A nanobody against a darcynin family protein

The binder covers a largely helical surface of a darcynin family protein from Streptomycetaceae, where acidic and hydrophobic side chains lie together beside neighboring strands. Every structure and binding outcome here is computed, not measured.

Target: MTYTILLTCDFAPSWLAFSRAERKRYRAEHVLPVFARHAGRITARFYDSESFHAEFSDLIRLETERLEHYFLLIEELRDCPLLVEGHVELRESFIAVENGYRVIPEAVLGTPTDTAARRSTDKELI

Starting nanobody: QVQLVESGGGLVQPGGSLRLSCAASGISLENTSYGWYRQAPGKQRELVARSRLSGTIKYADSVKGRFTISRDNDKSTVYLQMNSLKPEDTAVYYCNIREYYFRPGRIYQSWGQGTQVTVSS

Predicted starting complex, target first:
């Protein structure tokens, strides 16, 4: 069973006021190591919007087989200075189980069943 | 409904001690992590101490050896013991609790309203 978590990122003016080089260095020193320490347990993909002024992803997609791995990662991530100081806020868009809709066997229905469906979970303010 | 109420702040002389309390109503402290943050005037909020879900305790370098985070599960209360206080510890102190639910998977985060700590002669 694979859990998919979508995190959206809101950038404060204070983050956007840093130089481009400083934002990149901050990410490499404080953010990426957190994901690297969890890489064997969590897959992360980083997505940018076309209006990416922040040198940081607007959306992060996480996948894991156990929610505990996500919880431990987010504990470390939320304590990094970027989030503690309020330069970036993370919002949990949803937590979903891959193929969360019931797959009905073709023999029962006589038609092919959709193989992928996403189910929204409650959003939490962080 | 979860509410966090900090208390125990006040005016103290350098070298003094204070114990902050954060009373958490509406939750059990099991499967939580909890922490203290502070914000001085004109400065960004910073982490002071956190007891993480993993059991690891993190302290800011500036408070190591002087501050201790703890909890009382029976009273649903988180504490910060602050010893050897310095003028640079002057700030509003905020309690933060994260609740982790496994079924369904959810994280809740709550902040207190803050309590003022002033270290001045």
């Amino acid at each position: 069973m694979t859990y998919t978590i979508l995190l959206t990122c809101d950038f404060a003016p204070s983050w956007l006021a840093f130089s481009r080089a400083e934002r990149k260095r901050y990410r490499a020193e404080h953010v990426l190591p957190v994901f690297a320490r969890h890489a064997g347990r969590i897959t992360a993909r980083f997505y940018d919007s076309e209006s990416f002024h922040a040198e940081f992803s607007d959306l992060i997609r996480l996948e894991t087989e156990r929610l505990e791995h996500y919880f431990l990662l987010i504990e470390e991530l939320r304590d990094c200075p970027l989030l503690v100081e309020g330069h970036v806020e993370l919002r949990e868009s949803f937590i979903a189980v891959e193929n969360g809709y019931r797959v009905i066997p073709e023999a029962v229905l006589g038609t092919p069943t959709d193989t992928a469906a996403r189910r929204s979970t409650d959003k939490e303010l962080i | 409904q979860v509410q966090l109420v900090e208390s125990g702040g006040g005016l103290v002389q350098p070298g003094g001690s204070l114990r902050l309390s954060c009373a958490a109503s509406g939750i059990s402290l099991e499967n939580t992590s909890y922490g203290w943050y502070r914000q001085a005037p004109g400065k960004q909020r910073e982490l002071v101490a956190r007891s993480r879900l993993s059991g690891t305790i993190k302290y800011a370098d500036s408070v190591k050896g002087r501050f201790t985070i703890s909890r009382d599960n029976d009273k649903s209360t988180v504490y910060l013991q602050m010893n050897s206080l310095k003028p640079e510890d002057t700030a509003v102190y905020y309690c933060n609790i994260r609740e982790y639910y496994f079924r369904p998977g959810r994280i809740y985060q709550s902040w207190g309203q803050g309590t003022q700590v002033t270290v001045s002669s």

Numbering is sequential along each chain. Edits are always in the binder, and each variant is built from and compared with the current lead, initially the starting nanobody.

Binder S33 in CDR1 hydrogen-bonds to target E75, while in CDR3, G105 grazes target L67 and I95 and R106 grazes F71. Is S33→N + G105→N + R106→Y predicted to bind more or less avidly? Far less avidly. No reliable complex emerges, and the three edits cannot be judged separately.

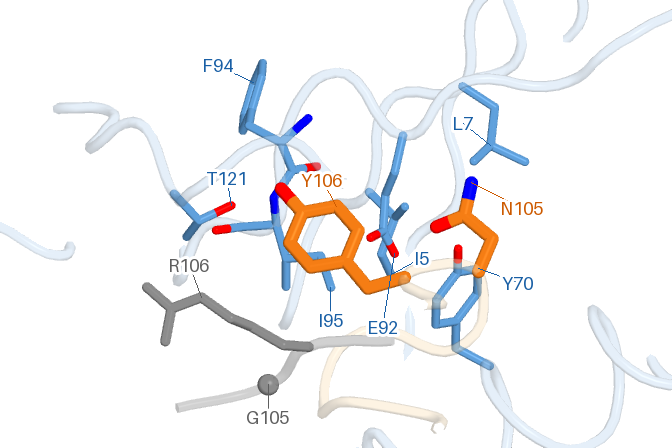
G105→N + R106→Y overlaid on the earlier pose near target Y70, F94 and I95, with old side chains gray, new ones orange and target residues blue. Here and below, any dashes link polar atoms that lie close in one sampled model; the discussion ignores those that don't recur across predictions.

Binder Y108 in CDR3 has no lasting target contact. Would Y108→R make the modelled complex more or less stable? Much less stable. The pose becomes uncertain, which the contacts do not explain.

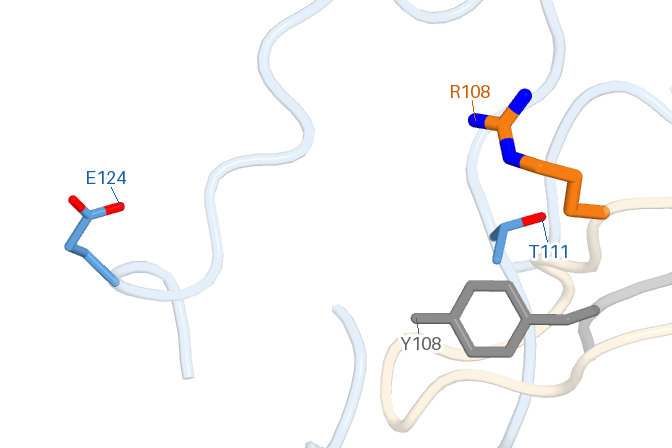
Y108→R with target T111 and E124.

Binder L53 in CDR2 rests against target F71 and E75, and its backbone hydrogen-bonds to E75. Does L53→Y hurt predicted binding? Yes, badly. No dependable pose is found, perhaps because the aromatic ring is too bulky to sit against the helix here.

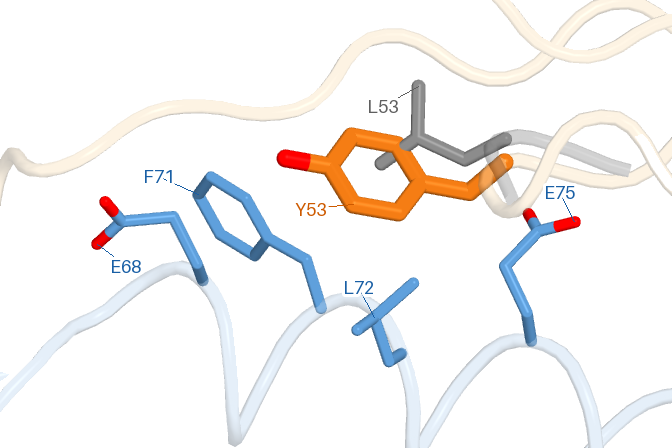
L53→Y overlaid on the earlier pose, near target F71, L72 and E75.

Binder R52 in CDR2 brushes target E75, E76 and D79, while Y108 makes no steady contact. What binding outcome is expected from R52→N + Y108→K? Impaired binding. N52 lies against E75 and K108 finds no partner. Although binder R50 gains a salt bridge to D79 and I107 reaches target E92, removing a positive charge beside the acidic patch may cost more.

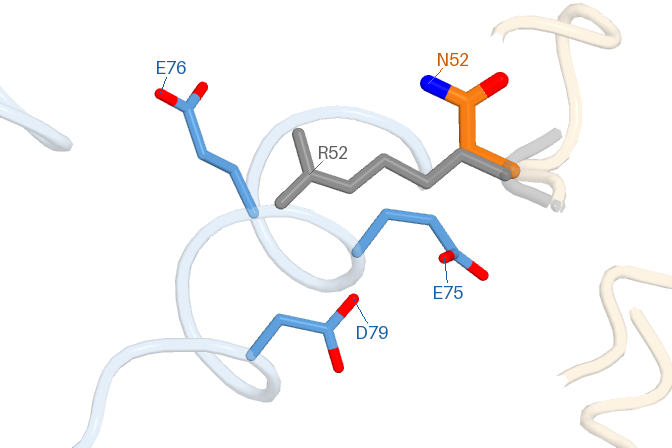
R52→N with target E75, E76 and D79.

Binder R50 in CDR2 forms a salt bridge with target E75. R98 in CDR3 bridges to E75 and D79 but lies against the like-charged target R78. Is R50→K + R98→D predicted to bind more or less avidly? About equally avidly, so the lead stays. K50 pairs with D79 and D98 with R78, while the pose shifts and binder S33 and Y37 lose hydrogen bonds. Gains and losses may cancel.

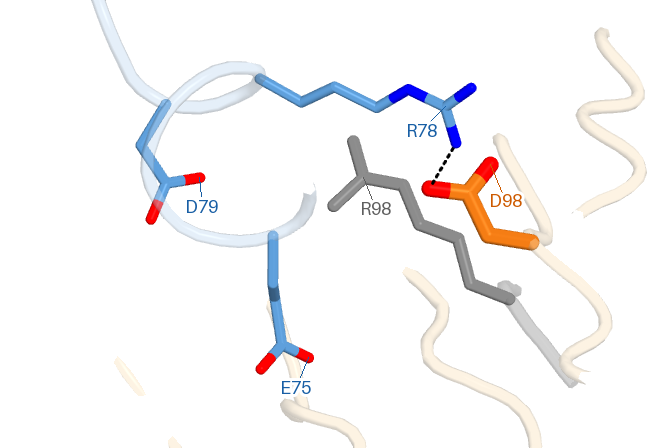
R98→D with target E75, R78 and D79.

In CDR3, binder Y100 lies against target F71 and E75 and hydrogen-bonds to E75, while R103 and Y108 have no steady partners. Would Y100→F + R103→E + Y108→R make the modelled complex more or less stable? More stable, and this becomes the current lead. F100 keeps the packing without the hydrogen bond, suggesting that the ring is what matters. E103 and R108 make no lasting contact. No edit can take sole credit, but Y108→R, so damaging alone, is tolerated in this company.

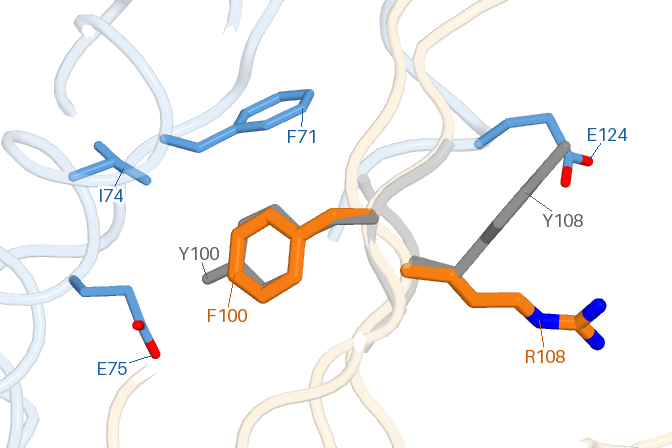
Y100→F + Y108→R with target F71, I74, E75 and E124.

Binder L53 still touches target F71 and holds E75 through its backbone. Does L53→N hurt predicted binding? Yes. The backbone bond survives, but the F71 contact disappears. Together with the tyrosine result, this suggests a preference for a medium-sized hydrophobic side chain.

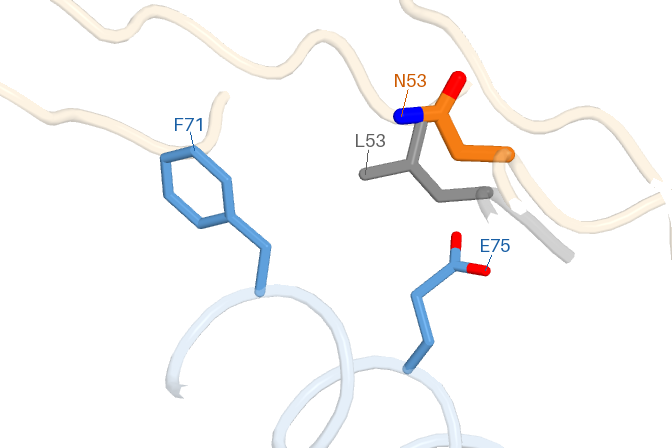
L53→N with target F71 and E75.

In CDR3, binder G105 skims target L67, and I107 sits against Y70, F71 and I74. What binding outcome is expected from G105→P + I107→V? Improved binding, and both edits are carried forward. P105 settles against target L67 and F94, while V107 retains F71. Proline may add hydrophobic contact and stiffen the loop, though this pair does not isolate its effect.

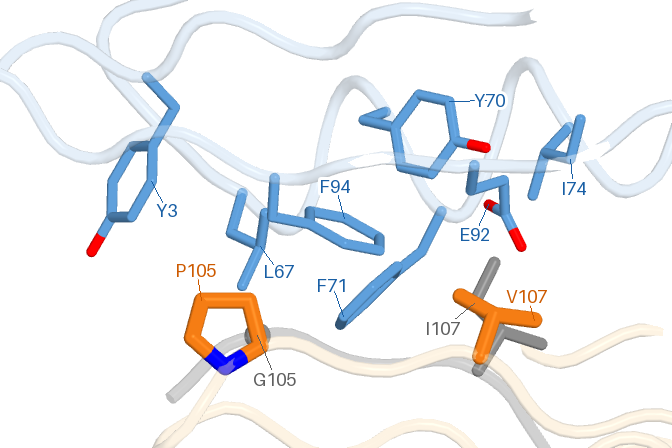
G105→P + I107→V with target L67, Y70, F71, I74 and F94.

Binder R50 pairs with target E75, and F100 covers F71 and E75. Is R50→A + F100→T predicted to bind more or less avidly? Far less avidly. A50 loses steady contact, T100 keeps only F71, and in the shifted pose binder R98 also loses its bridge to E75. Stripping so much from around that glutamate is a plausible cause.

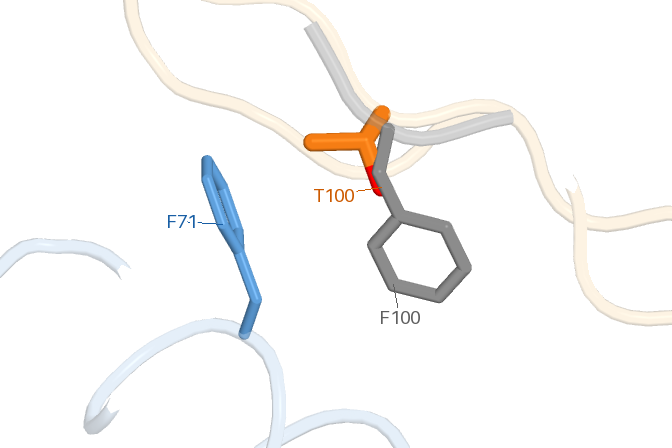
F100→T beside target F71, with the old binder overlaid on the new pose.

Binder R98 bridges to target E75 and D79 beside R78, while R106 lightly touches F71 and F94. Would R98→K + R106→N make the modelled complex more or less stable? Much less stable. No trustworthy pose remains. Lysine preserves the charge, but its different shape or the loss of R106 could be responsible.

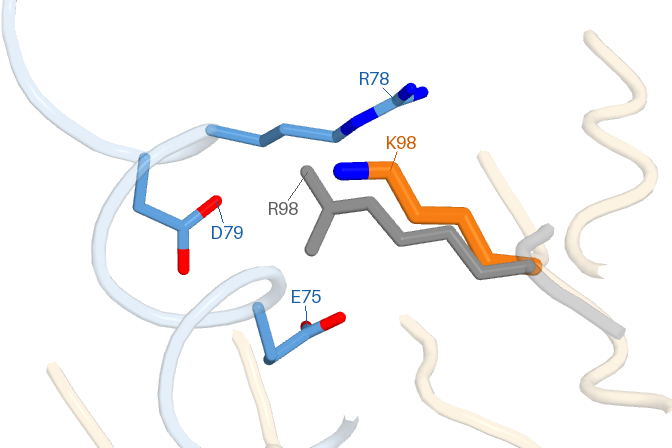
R98→K with target E75, R78 and D79.

Binder S54 in CDR2 grazes target L72 and E75. In CDR3, F102 lies across L67, E68 and F71, and P105 meets L67 and F94. Does S54→Y + F102→N + P105→F hurt predicted binding? Yes. Y54 reaches target E68, F71 and L72, and F105 adds Y3, but N102 only brushes F71. The pose shifts, and binder framework residue R45 loses its bond to the backbone of target V84. The new rings apparently cannot offset these losses.

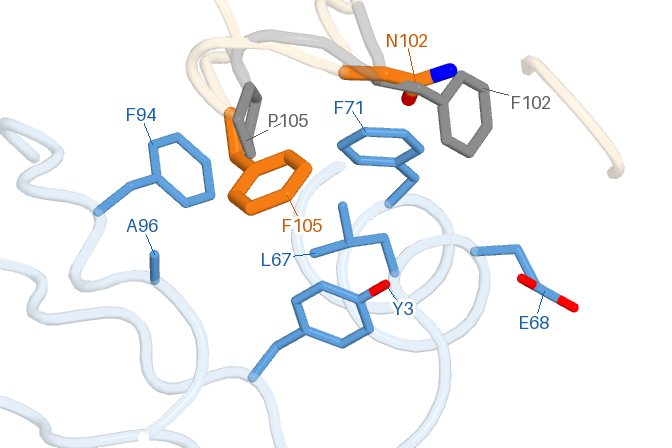
F102→N + P105→F with target Y3, L67, E68, F71 and F94.

Binder S54 has only slight contact with target L72 and E75, whereas F100 rests on F71 and E75. What binding outcome is expected from S54→Y + F100→L? Severely impaired binding. Y54 meets E68 and L72, L100 keeps only F71, and the binder shifts, pulling F102 off target L67 and E68. Both variants containing Y54 move the pose, hinting at crowding, though losing the ring at 100 may also matter.

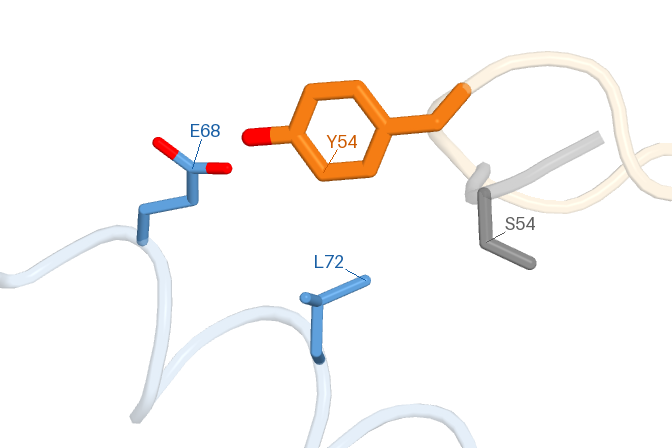
S54→Y with target E68 and L72.

Binder S33 hydrogen-bonds to target E75, and P105 nestles against L67 and F94. Is S33→D + P105→Y predicted to bind more or less avidly? Far less avidly. The binder has no convincing placement. Aspartate could repel E75, and tyrosine could disturb the loop.

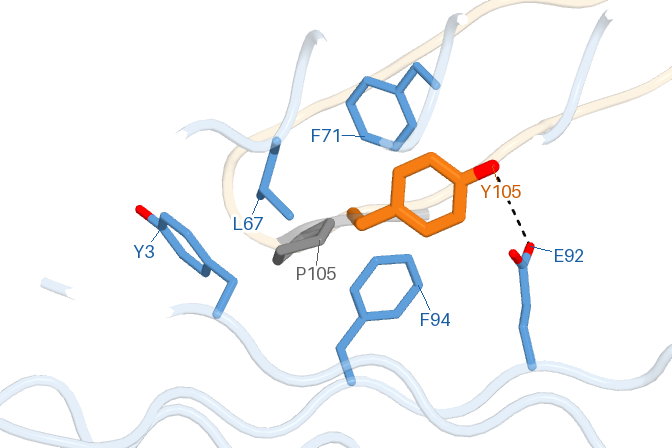
P105→Y with target Y3, L67, F71 and F94.

Binder R98 has salt bridges to target E75 and D79 and lies against R78. Would R98→L make the modelled complex more or less stable? More stable, making this the current lead. L98 rests on R78, probably replacing charge repulsion with nonpolar contact along the arginine's stem. The pose shifts: binder R45 bonds to the backbone of target L83, though it also nears R78, and S33 sits closer against E75. Binder Y37 and L47 release D79, and R50 loses its bridge to E75, so those interactions appear dispensable here.

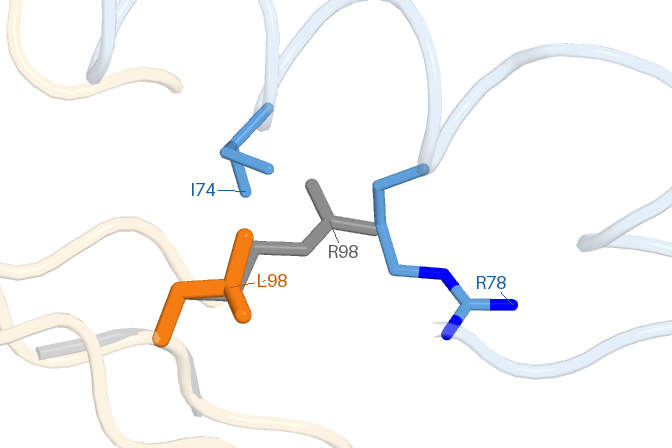
R98→L near target I74 and R78, with the old binder overlaid on the new pose.

Binder L98 now leans on target R78. Does L98→F hurt predicted binding? Yes, greatly. F98 touches both E75 and R78, and binder Y37 regains its bond to D79, but the pose moves and R45 loses the target L83 backbone. The ring is probably too large for this arrangement.

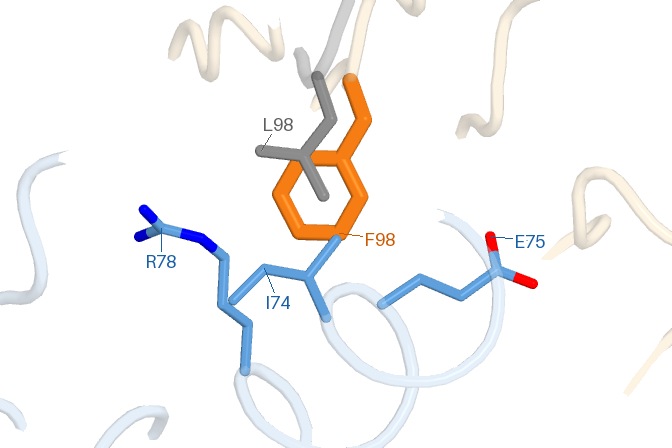
L98→F with target I74, E75 and R78.

With binder L98 against target R78, what binding outcome is expected from L98→Q? Impaired binding. Q98 hydrogen-bonds to R78, but the binder shifts and R45 lets go of target L83 and E85. A polar bond seems a poor substitute for leucine's fit.

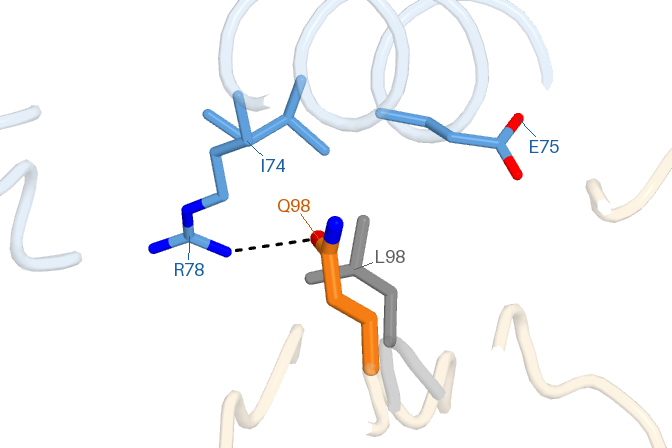
L98→Q with target I74, E75 and R78.

Binder V107 touches target Y70 and F71, and its backbone hydrogen-bonds to E92. Is V107→I predicted to bind more or less avidly? Less avidly. I107 keeps those interactions and adds packing against I74 and E92, yet binder R45 loses its hold on target L83 and E85 and its salt bridge to E89. A tighter local fit may come at the expense of the framework contacts.

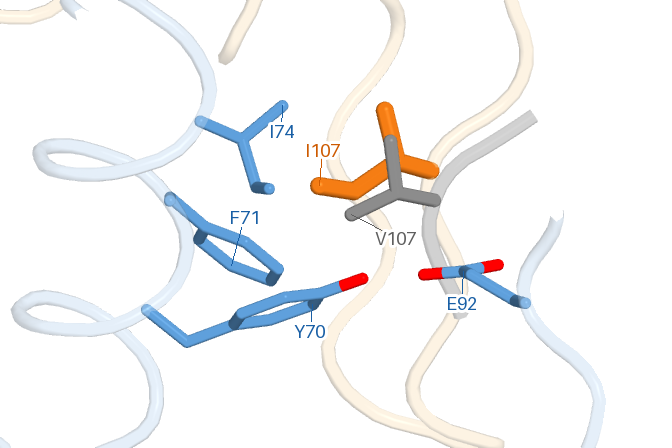
V107→I with target Y70, F71, I74 and E92.

Binder L98 makes nonpolar contact with target R78. Would L98→D make the modelled complex more or less stable? Less stable. D98 forms a salt bridge with R78, but binder Q109 loses its hydrogen bond to that arginine and W111 no longer touches it. Charge pairing may not repay those losses and the cost of shedding water from aspartate.

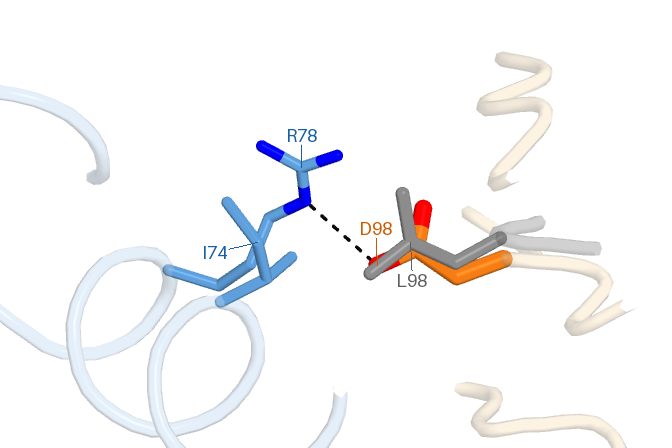
L98→D with target I74 and R78.

The best design overall carries R98→L + Y100→F + R103→E + G105→P + I107→V + Y108→R. It has a confidently modelled interface and is predicted to bind far better than the starting nanobody.

Final nanobody: QVQLVESGGGLVQPGGSLRLSCAASGISLENTSYGWYRQAPGKQRELVARSRLSGTIKYADSVKGRFTISRDNDKSTVYLQMNSLKPEDTAVYYCNILEFYFEPPRVRQSWGQGTQVTVSS

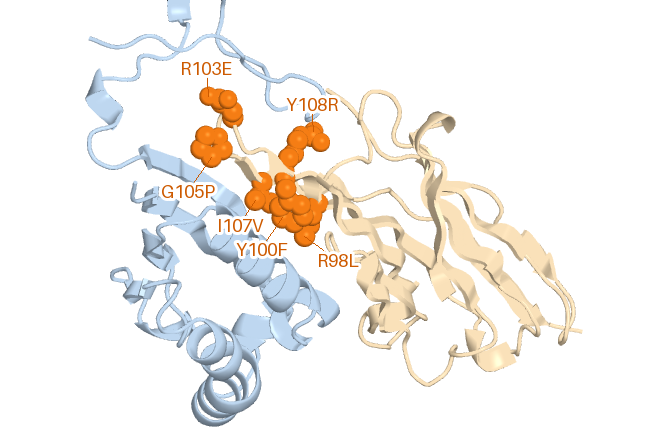
The final complex, with the target pale blue, the binder pale orange and side chains that differ from the start as orange spheres.

The predictions favor hydrophobic cover for the target's L67, Y70 and F71, supplied by phenylalanines at binder positions 100 and 102, proline at 105 and valine at 107. Support for F100, F102 and P105 comes from combined edits, whereas single edits support V107, L53 and L98. Against target R78, leucine at 98 fares better than a charged, polar or aromatic side chain.

Around target E75 and D79, the favored design keeps a small hydrogen-bonding residue at binder 33, arginine at 52 and the backbone bond from L53. At the edge, binder R45 holds the backbone of target L83 and V84 and pairs with E89, while R106 pairs with target D114.

The predictions discourage bulky rings at binder 53 and 98 and, less certainly, tyrosine at 54, an acid at 33 or removal of the rings at 100 and 102. An added contact or salt bridge is no guarantee of better predicted binding, especially when it loosens the hold of binder R45.